Substitutions in a nanobody designed against an MBL fold metallo-hydrolase

The starting design is a 121-residue nanobody (VHH) that sits mainly on surface loops of its target, an MBL fold metallo-hydrolase. Structures and binding changes alike come from computational prediction, not laboratory measurement.

Target sequence: MALPNGVYDLPIDVSLGDREMTLTPTAVETPRGLLLLDVGMPDGIDDLAGVLDGEGLDLDDTWAVVLTHQDIDHAGCLAAVVERTDAVVFAHEADAPYIEGEKELLKSSEERPMAIDPTSIDVRLTGGEAFATDAGPMEIIHTPGHTPGHVSCYFPEEELLITADALNAPEGELVGPREGATPEMETAWESVETIATHDIDHAVCFHGGYVEDGTERIEALLADR

Starting design: EVQLVESGGGLVQPGRSLTLSCAASGFNIRYFGMTWYRQAPGKQRELVAFISGSFTKYADSVKGRFTISRDNAKNSIYLQMNSLRPEDTALYYCAALDLLPYLGPGEDTYWGQGTQVTVSS

Here is the predicted structure of the unmutated complex.
Amino acid sequence: MALPNGVYDLPIDVSLGDREMTLTPTAVETPRGLLLLDVGMPDGIDDLAGVLDGEGLDLDDTWAVVLTHQDIDHAGCLAAVVERTDAVVFAHEADAPYIEGEKELLKSSEERPMAIDPTSIDVRLTGGEAFATDAGPMEIIHTPGHTPGHVSCYFPEEELLITADALNAPEGELVGPREGATPEMETAWESVETIATHDIDHAVCFHGGYVEDGTERIEALLADR
Amino acid sequence: EVQLVESGGGLVQPGRSLTLSCAASGFNIRYFGMTWYRQAPGKQRELVAFISGSFTKYADSVKGRFTISRDNAKNSIYLQMNSLRPEDTALYYCAALDLLPYLGPGEDTYWGQGTQVTVSS
Repeated sequence: MALPNGVYDLPIDVSLGDREMTLTPTAVETPRGLLLLDVGMPDGIDDLAGVLDGEGLDLDDTWAVVLTHQDIDHAGCLAAVVERTDAVVFAHEADAPYIEGEKELLKSSEERPMAIDPTSIDVRLTGGEAFATDAGPMEIIHTPGHTPGHVSCYFPEEELLITADALNAPEGELVGPREGATPEMETAWESVETIATHDIDHAVCFHGGYVEDGTERIEALLADR
Repeated sequence: EVQLVESGGGLVQPGRSLTLSCAASGFNIRYFGMTWYRQAPGKQRELVAFISGSFTKYADSVKGRFTISRDNAKNSIYLQMNSLRPEDTALYYCAALDLLPYLGPGEDTYWGQGTQVTVSS
């Protein structure tokens, strides 16, 4: 099984000493050009451009960025992408102040400082919006817990979910929210309940990539939590 | 094998300048929060400067005098220390902090051996 035409998982390998991690933003073709779901790490714009180029896509065709949330591995090179492109930036209103620099990133601390270059949010989302794409409507689902403004993206005609961090797939199948990275676990599981009300046949996880798991697997995760 | 190697320390007179270097191998510094820490005898280690992407942060005691920078092509960071004072005397460490919130807070920090800076008349 494969992603529908016009939707591209973009695996970016991040070298962490003696191991590698893969971060998977998503590109979506629309009548107006490319829409990106997340952009990756700070100082990672060349990696993003490279994986796009490998798909025959051009970062310079990006008209929109939808940030799924404020975390540094999702929003890290946002300012560089905006400088390079004429992209309109979308993010949920609850995460917008962090991305704009009014607040320090939620997960930043004195012991482990984290920051991105502040970037204006052009459109503040609340959930329920839909974007026209070449793969049909893309619906924004507010899926808080991982951050207050976390969103996931759903393609009802393709039965495809772009989970961001609401669900993960570190070993090739869906698993629930990650405790070490999710400040509000009860809220995150409530978001998984919301996700489970949708007809899902396959997914792309930012951490773990494309999987053929859907609603049935998600219901099993809820039963076993 | 992950390594961070500091250099450029030494004995200097107050008011003078030094540049510290930290060369990394075994990983790509652009994916980490890169940090200079320092530790004077009998004191706790303190953050001096931090860089991630184009974002920088400095301790209040060095702001305006010290500048952190990095060169991704050389996989290195630098600390330009101007207008040095005796209270800047310390062992200076380069560190790479894992910034991936997915893994959660942890002890995923790589440390260099340190380079001594001594500021005295």

Numbering is sequential along each chain, not by an antibody scheme. In CDR3, L100 lies against target L16, M21, L23, M41 and D73, while Y102 meets target M21, N168, R178 and H207. In CDR1, Y31 and F32 cover target V14, L16 and M41, and R30 pairs with target D47. CDR2 rests on target P113, A115 and D117. Each variant is compared with its parent, the best design up to that point.

1. P101I replaces a CDR3 proline that rests against target D71, K107 and M114. The substitution is predicted to be neutral, and the parent is kept. Isoleucine retains these neighbors and adds target A181, suggesting that the proline ring is not essential.

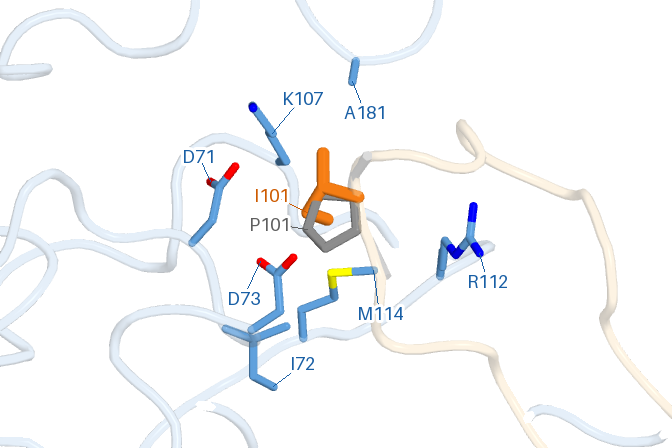
P101I near target D71, K107, M114 and A181, with the old side chain gray, the new one orange and target residues blue. Dashes in these pictures mark polar contacts in a single prediction; only those that persist from model to model count as bonds in the text.

2. G26E adds an acidic side chain at a CDR1 position that only grazes target G17. Predicted affinity is essentially unchanged, so glycine stays. The glutamate is equally peripheral and appears to find no partner for its charge.

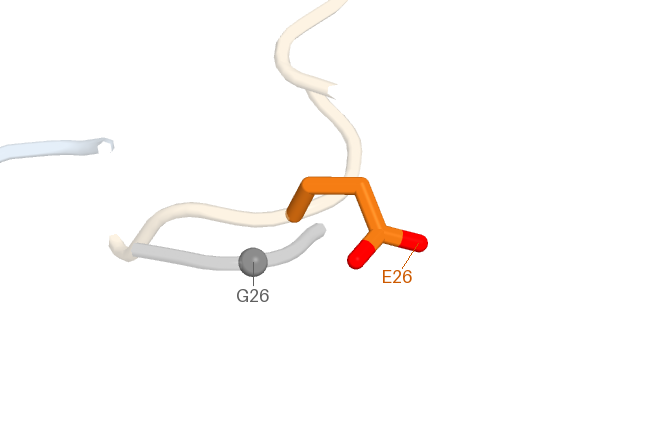
G26E, with no target residue close enough to be drawn.

3. G104D changes a CDR3 glycine in marginal contact with target R112 and G180. The variant is expected to be a stronger binder and becomes the parent. D104 forms a salt bridge with target R178, and this charge pairing is the likely benefit. Nearby, binder L103 gains a backbone hydrogen bond to target R112, and binder E107 pairs with target R19.

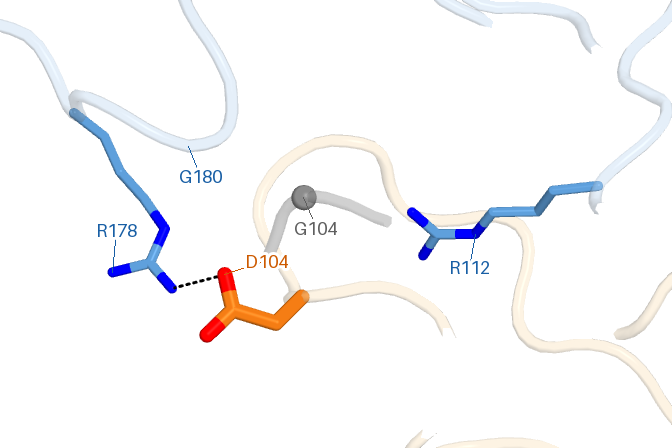
G104D with target R112, R178 and G180.

4. L100I alters the CDR3 leucine that lies against target L16, M21, L23, M41 and D73. Predicted affinity rises, and I100 is carried forward. Isoleucine keeps a backbone hydrogen bond to target R112 and still meets M21, M41 and D73, but loses L16 and L23 in this model. The contacts do not explain the gain, although branching closer to the backbone may help shape the loop.

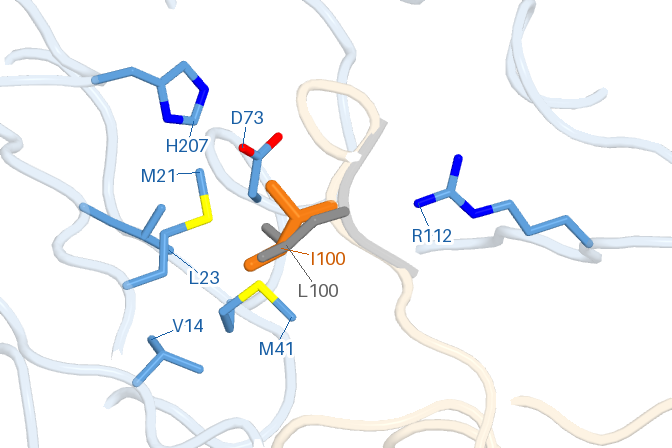
L100I with target M21, L23, M41, D73 and R112.

5. G33S/L97P changes a CDR1 glycine with no consistent target contact and a CDR3 leucine that brushes target E111. The pair is predicted to improve binding, and both enter the parent. S33 hydrogen-bonds to the backbone of target P113, while P97 lies against target R112 and P113. Binder framework residues Y37 and L47 also engage this target loop. A closer fit to the loop is a plausible cause, but neither substitution can be credited separately.

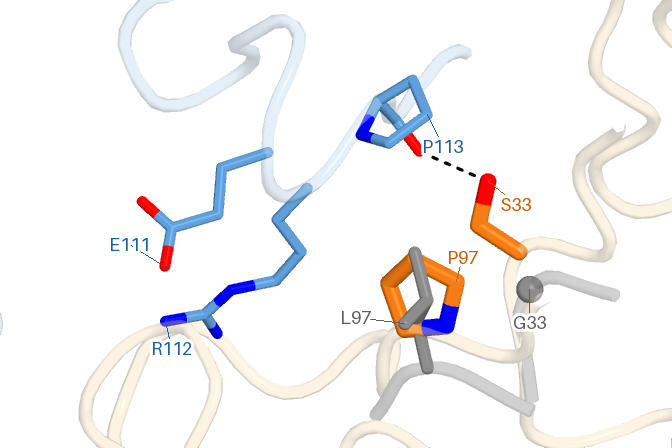
G33S/L97P with target E111, R112 and P113.

6. D98V/D108F replaces two CDR3 aspartates that form salt bridges with target R112 and R19, respectively. Predicted binding stays about level, and neither is adopted. V98 meets target L16 and makes a backbone hydrogen bond to R112, while F108 lies along target R19. The new packing may offset the lost charge pairs.

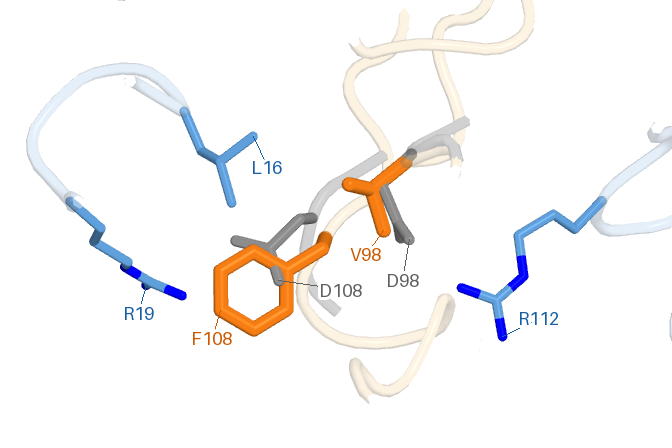
D98V/D108F with target L16, R19 and R112.

7. S33F puts an aromatic ring in place of the CDR1 serine bonded to the backbone of target P113. The variant is predicted to bind far more weakly and is set aside. F33 contacts target P42, I72, M114 and A115, but the serine's hydrogen bond is lost, as is one from binder S52 to target A115. The ring probably crowds a site suited to a small residue.

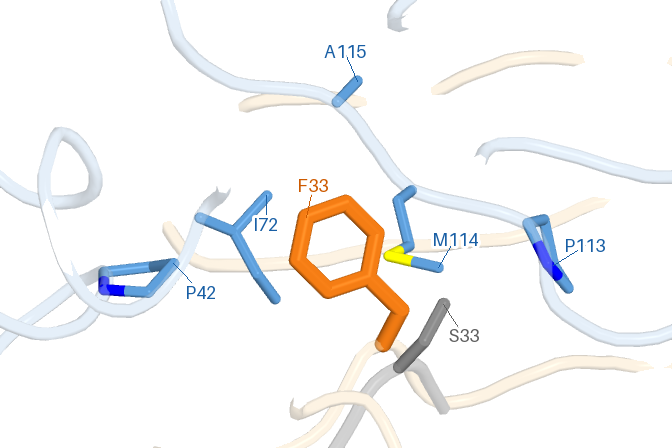
S33F with target P42, I72, P113, M114 and A115.

8. D108L exchanges the CDR3 aspartate paired with target R19 for a nonpolar residue. The change is predicted to be neutral, leaving the parent in place. L108 contacts target L16, and binder E107 gains a salt bridge with target R178, which together may compensate for the lost pairing.

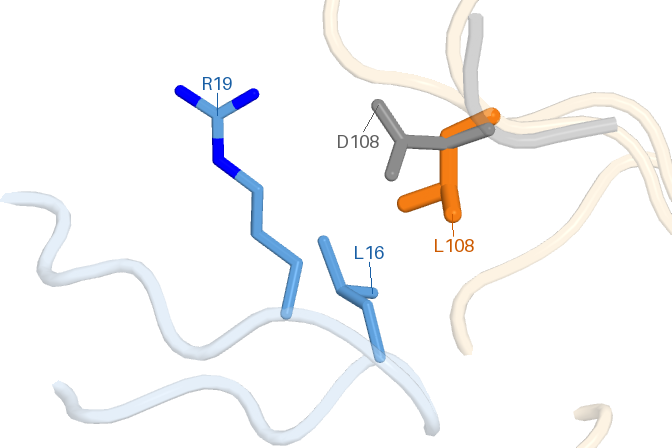
D108L with target L16 and R19.

9. Y102V replaces the CDR3 tyrosine that lies against target N168, R178 and H207 and makes a backbone hydrogen bond to R178. Predicted affinity falls, so tyrosine is retained. Valine only skims target R178 and A181, and the salt bridges from binder D104 and E107 disappear. The large ring likely both fills this site and positions the adjoining loop.

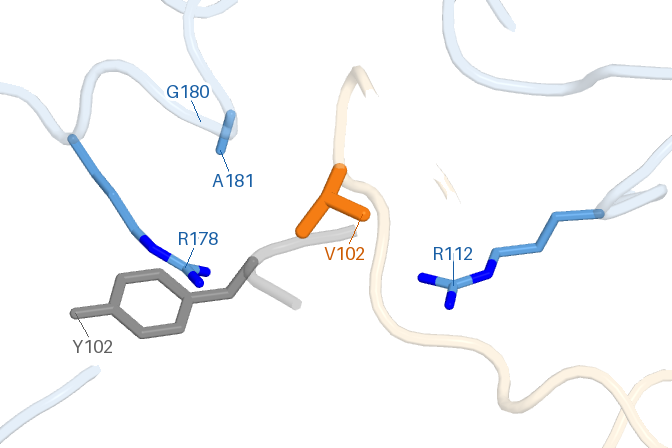
Y102V, with the old binder laid onto the new pose, near target R112, R178, G180 and A181.

10. Y31N/I100R changes a CDR1 tyrosine touching target V14 and M41 and a CDR3 isoleucine touching target L16, M21 and M41. The combination is predicted to be strongly deleterious and is not kept. N31 retains target V14 and bonds to the backbone of S15, but neither new residue packs against M41. R100 also brings its positive charge close to target R19. Lost hydrophobic packing and repulsion are both plausible causes, and their shares cannot be separated.

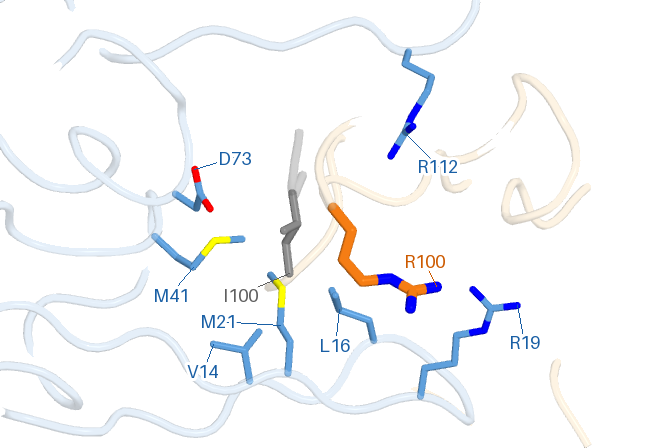
I100R with target L16, R19, M21 and M41.

11. Y110I replaces a CDR3 tyrosine that hydrogen-bonds to the backbone of target L16. The variant is expected to bind about as well as the parent, which is retained. Isoleucine makes no lasting target contact, so the tyrosine's bond seems to contribute little.

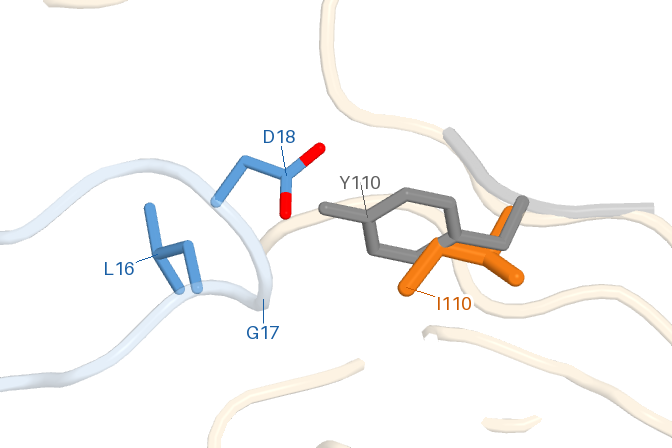
Y110I with target L16, G17 and D18.

12. S33R/Y102W enlarges both the CDR1 serine bonded to target P113 and the CDR3 tyrosine against target N168, R178 and H207. This variant is expected to be a much weaker binder, and the parent stands. Its placement on the target is too uncertain for contacts to be assigned. Crowding at binder position 33 would be consistent with S33F, but the effect of tryptophan alone is unknown.

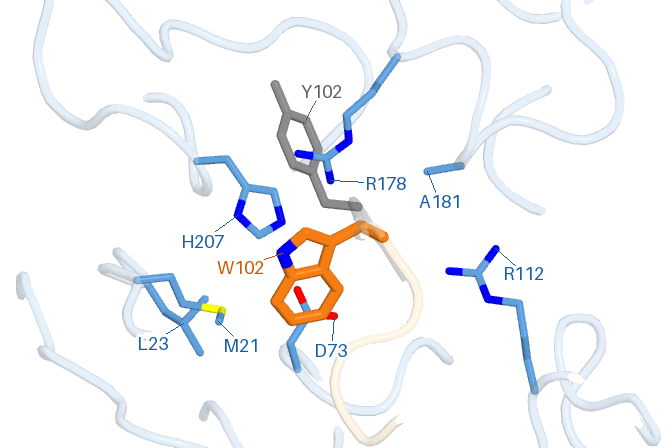
Y102W with target M21, R178, A181 and H207.

13. F32I swaps the CDR1 phenylalanine resting on target L16 for a branched aliphatic residue. It is predicted to impair binding severely, and phenylalanine stays. Isoleucine scarcely reaches target L16, and binder R70, P97 and L99 lose contacts with target D43, R112 and P42, respectively. These scattered losses suggest that the ring also supports the arrangement of the binding loops.

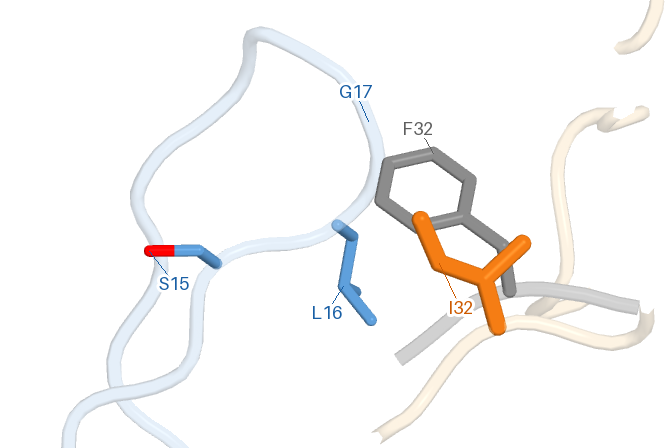
F32I with target S15, L16 and G17.

14. S52V/D108L replaces a CDR2 serine bonded to the backbone of target A115 and the CDR3 aspartate paired with target R19. The variant is predicted to bind more tightly and becomes the parent. V52 settles against target P42 and L108 against target L16, so added nonpolar packing is the likely reason. D108L alone is predicted to be neutral in the same parent (variant 8), which points to S52V, acting either by itself or together with L108.

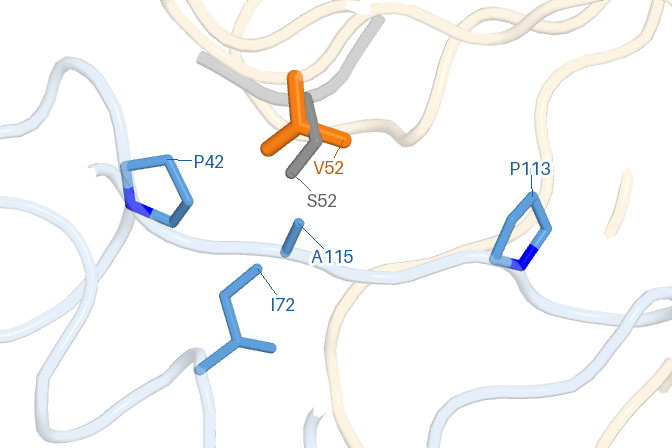
S52V with target P42, I72, P113 and A115.

15. S33M introduces a long, flexible side chain where the CDR1 serine touches target P113 and bonds to its backbone. Predicted affinity falls sharply, and serine is kept. Methionine spreads over target P113, M114 and A115 without that hydrogen bond, while binder F50 and L99 lose contact with M114. As with phenylalanine, the added bulk appears to disturb the surrounding fit.

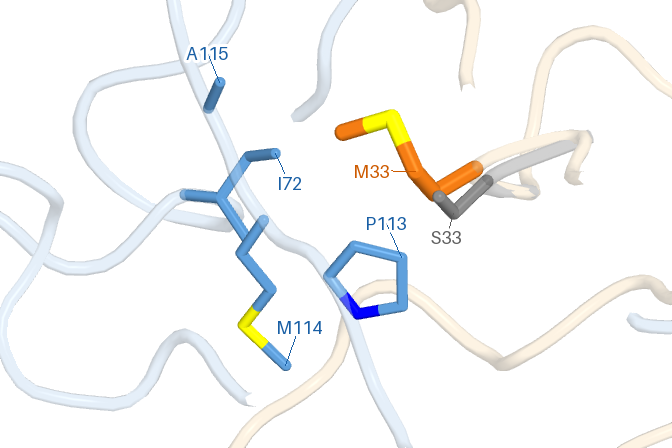
S33M with target I72, P113, M114 and A115.

16. R30Q replaces the CDR1 arginine that forms a salt bridge with target D47 and bonds to the backbone of target D43. Little change in binding is predicted, and the parent remains. Glutamine makes only glancing contact with target P42 and D43. The arginine's interactions thus seem dispensable, perhaps because water competes for them.

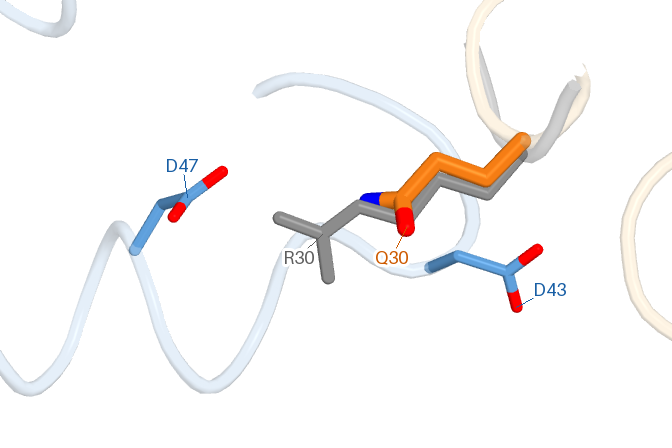
R30Q with target D43 and D47.

The best design overall is variant 14, which carries G33S/S52V/L97P/I100 in place of L100/G104D/D108L. It is expected to be a far stronger binder than the starting design, and its interface is modelled with confidence.

Final design: EVQLVESGGGLVQPGRSLTLSCAASGFNIRYFSMTWYRQAPGKQRELVAFIVGSFTKYADSVKGRFTISRDNAKNSIYLQMNSLRPEDTALYYCAAPDLIPYLDPGELTYWGQGTQVTVSS

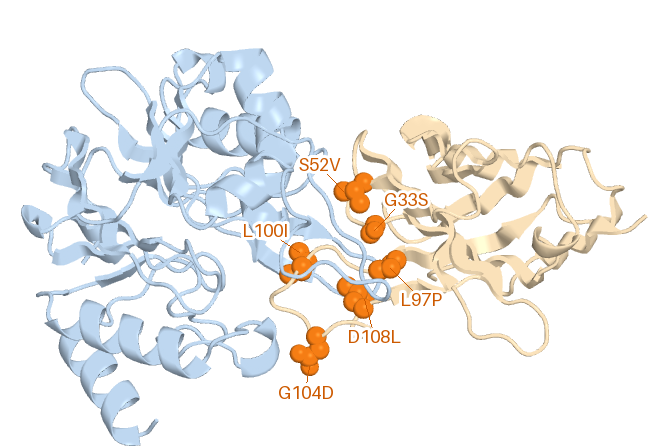
The final complex, with the target pale blue, the binder pale orange and side chains that differ from the start as orange spheres.

The predictions favor a binder that covers the target's nonpolar patch around V14, L16, M21 and M41. Phenylalanine is much preferred to isoleucine at binder position 32, and isoleucine to leucine at 100, with Y31 packing alongside. Near target R178, they favor a large ring such as tyrosine at binder position 102 and an acidic residue at 104. The target loop around R112 and P113 suits a small hydrogen-bonding serine at binder position 33 together with proline at 97. Valine at 52, tested with leucine at 108, extends the nonpolar contact to target P42.

The predictions argue against bulk at binder position 33, small aliphatic replacements for the rings at 32 and 102, and the combination of a small polar residue at 31 with a positive charge at 100. Binder positions 26, 30, 101, 108 and 110 tolerate the single substitutions tried with little predicted effect, as does 98 when changed along with 108.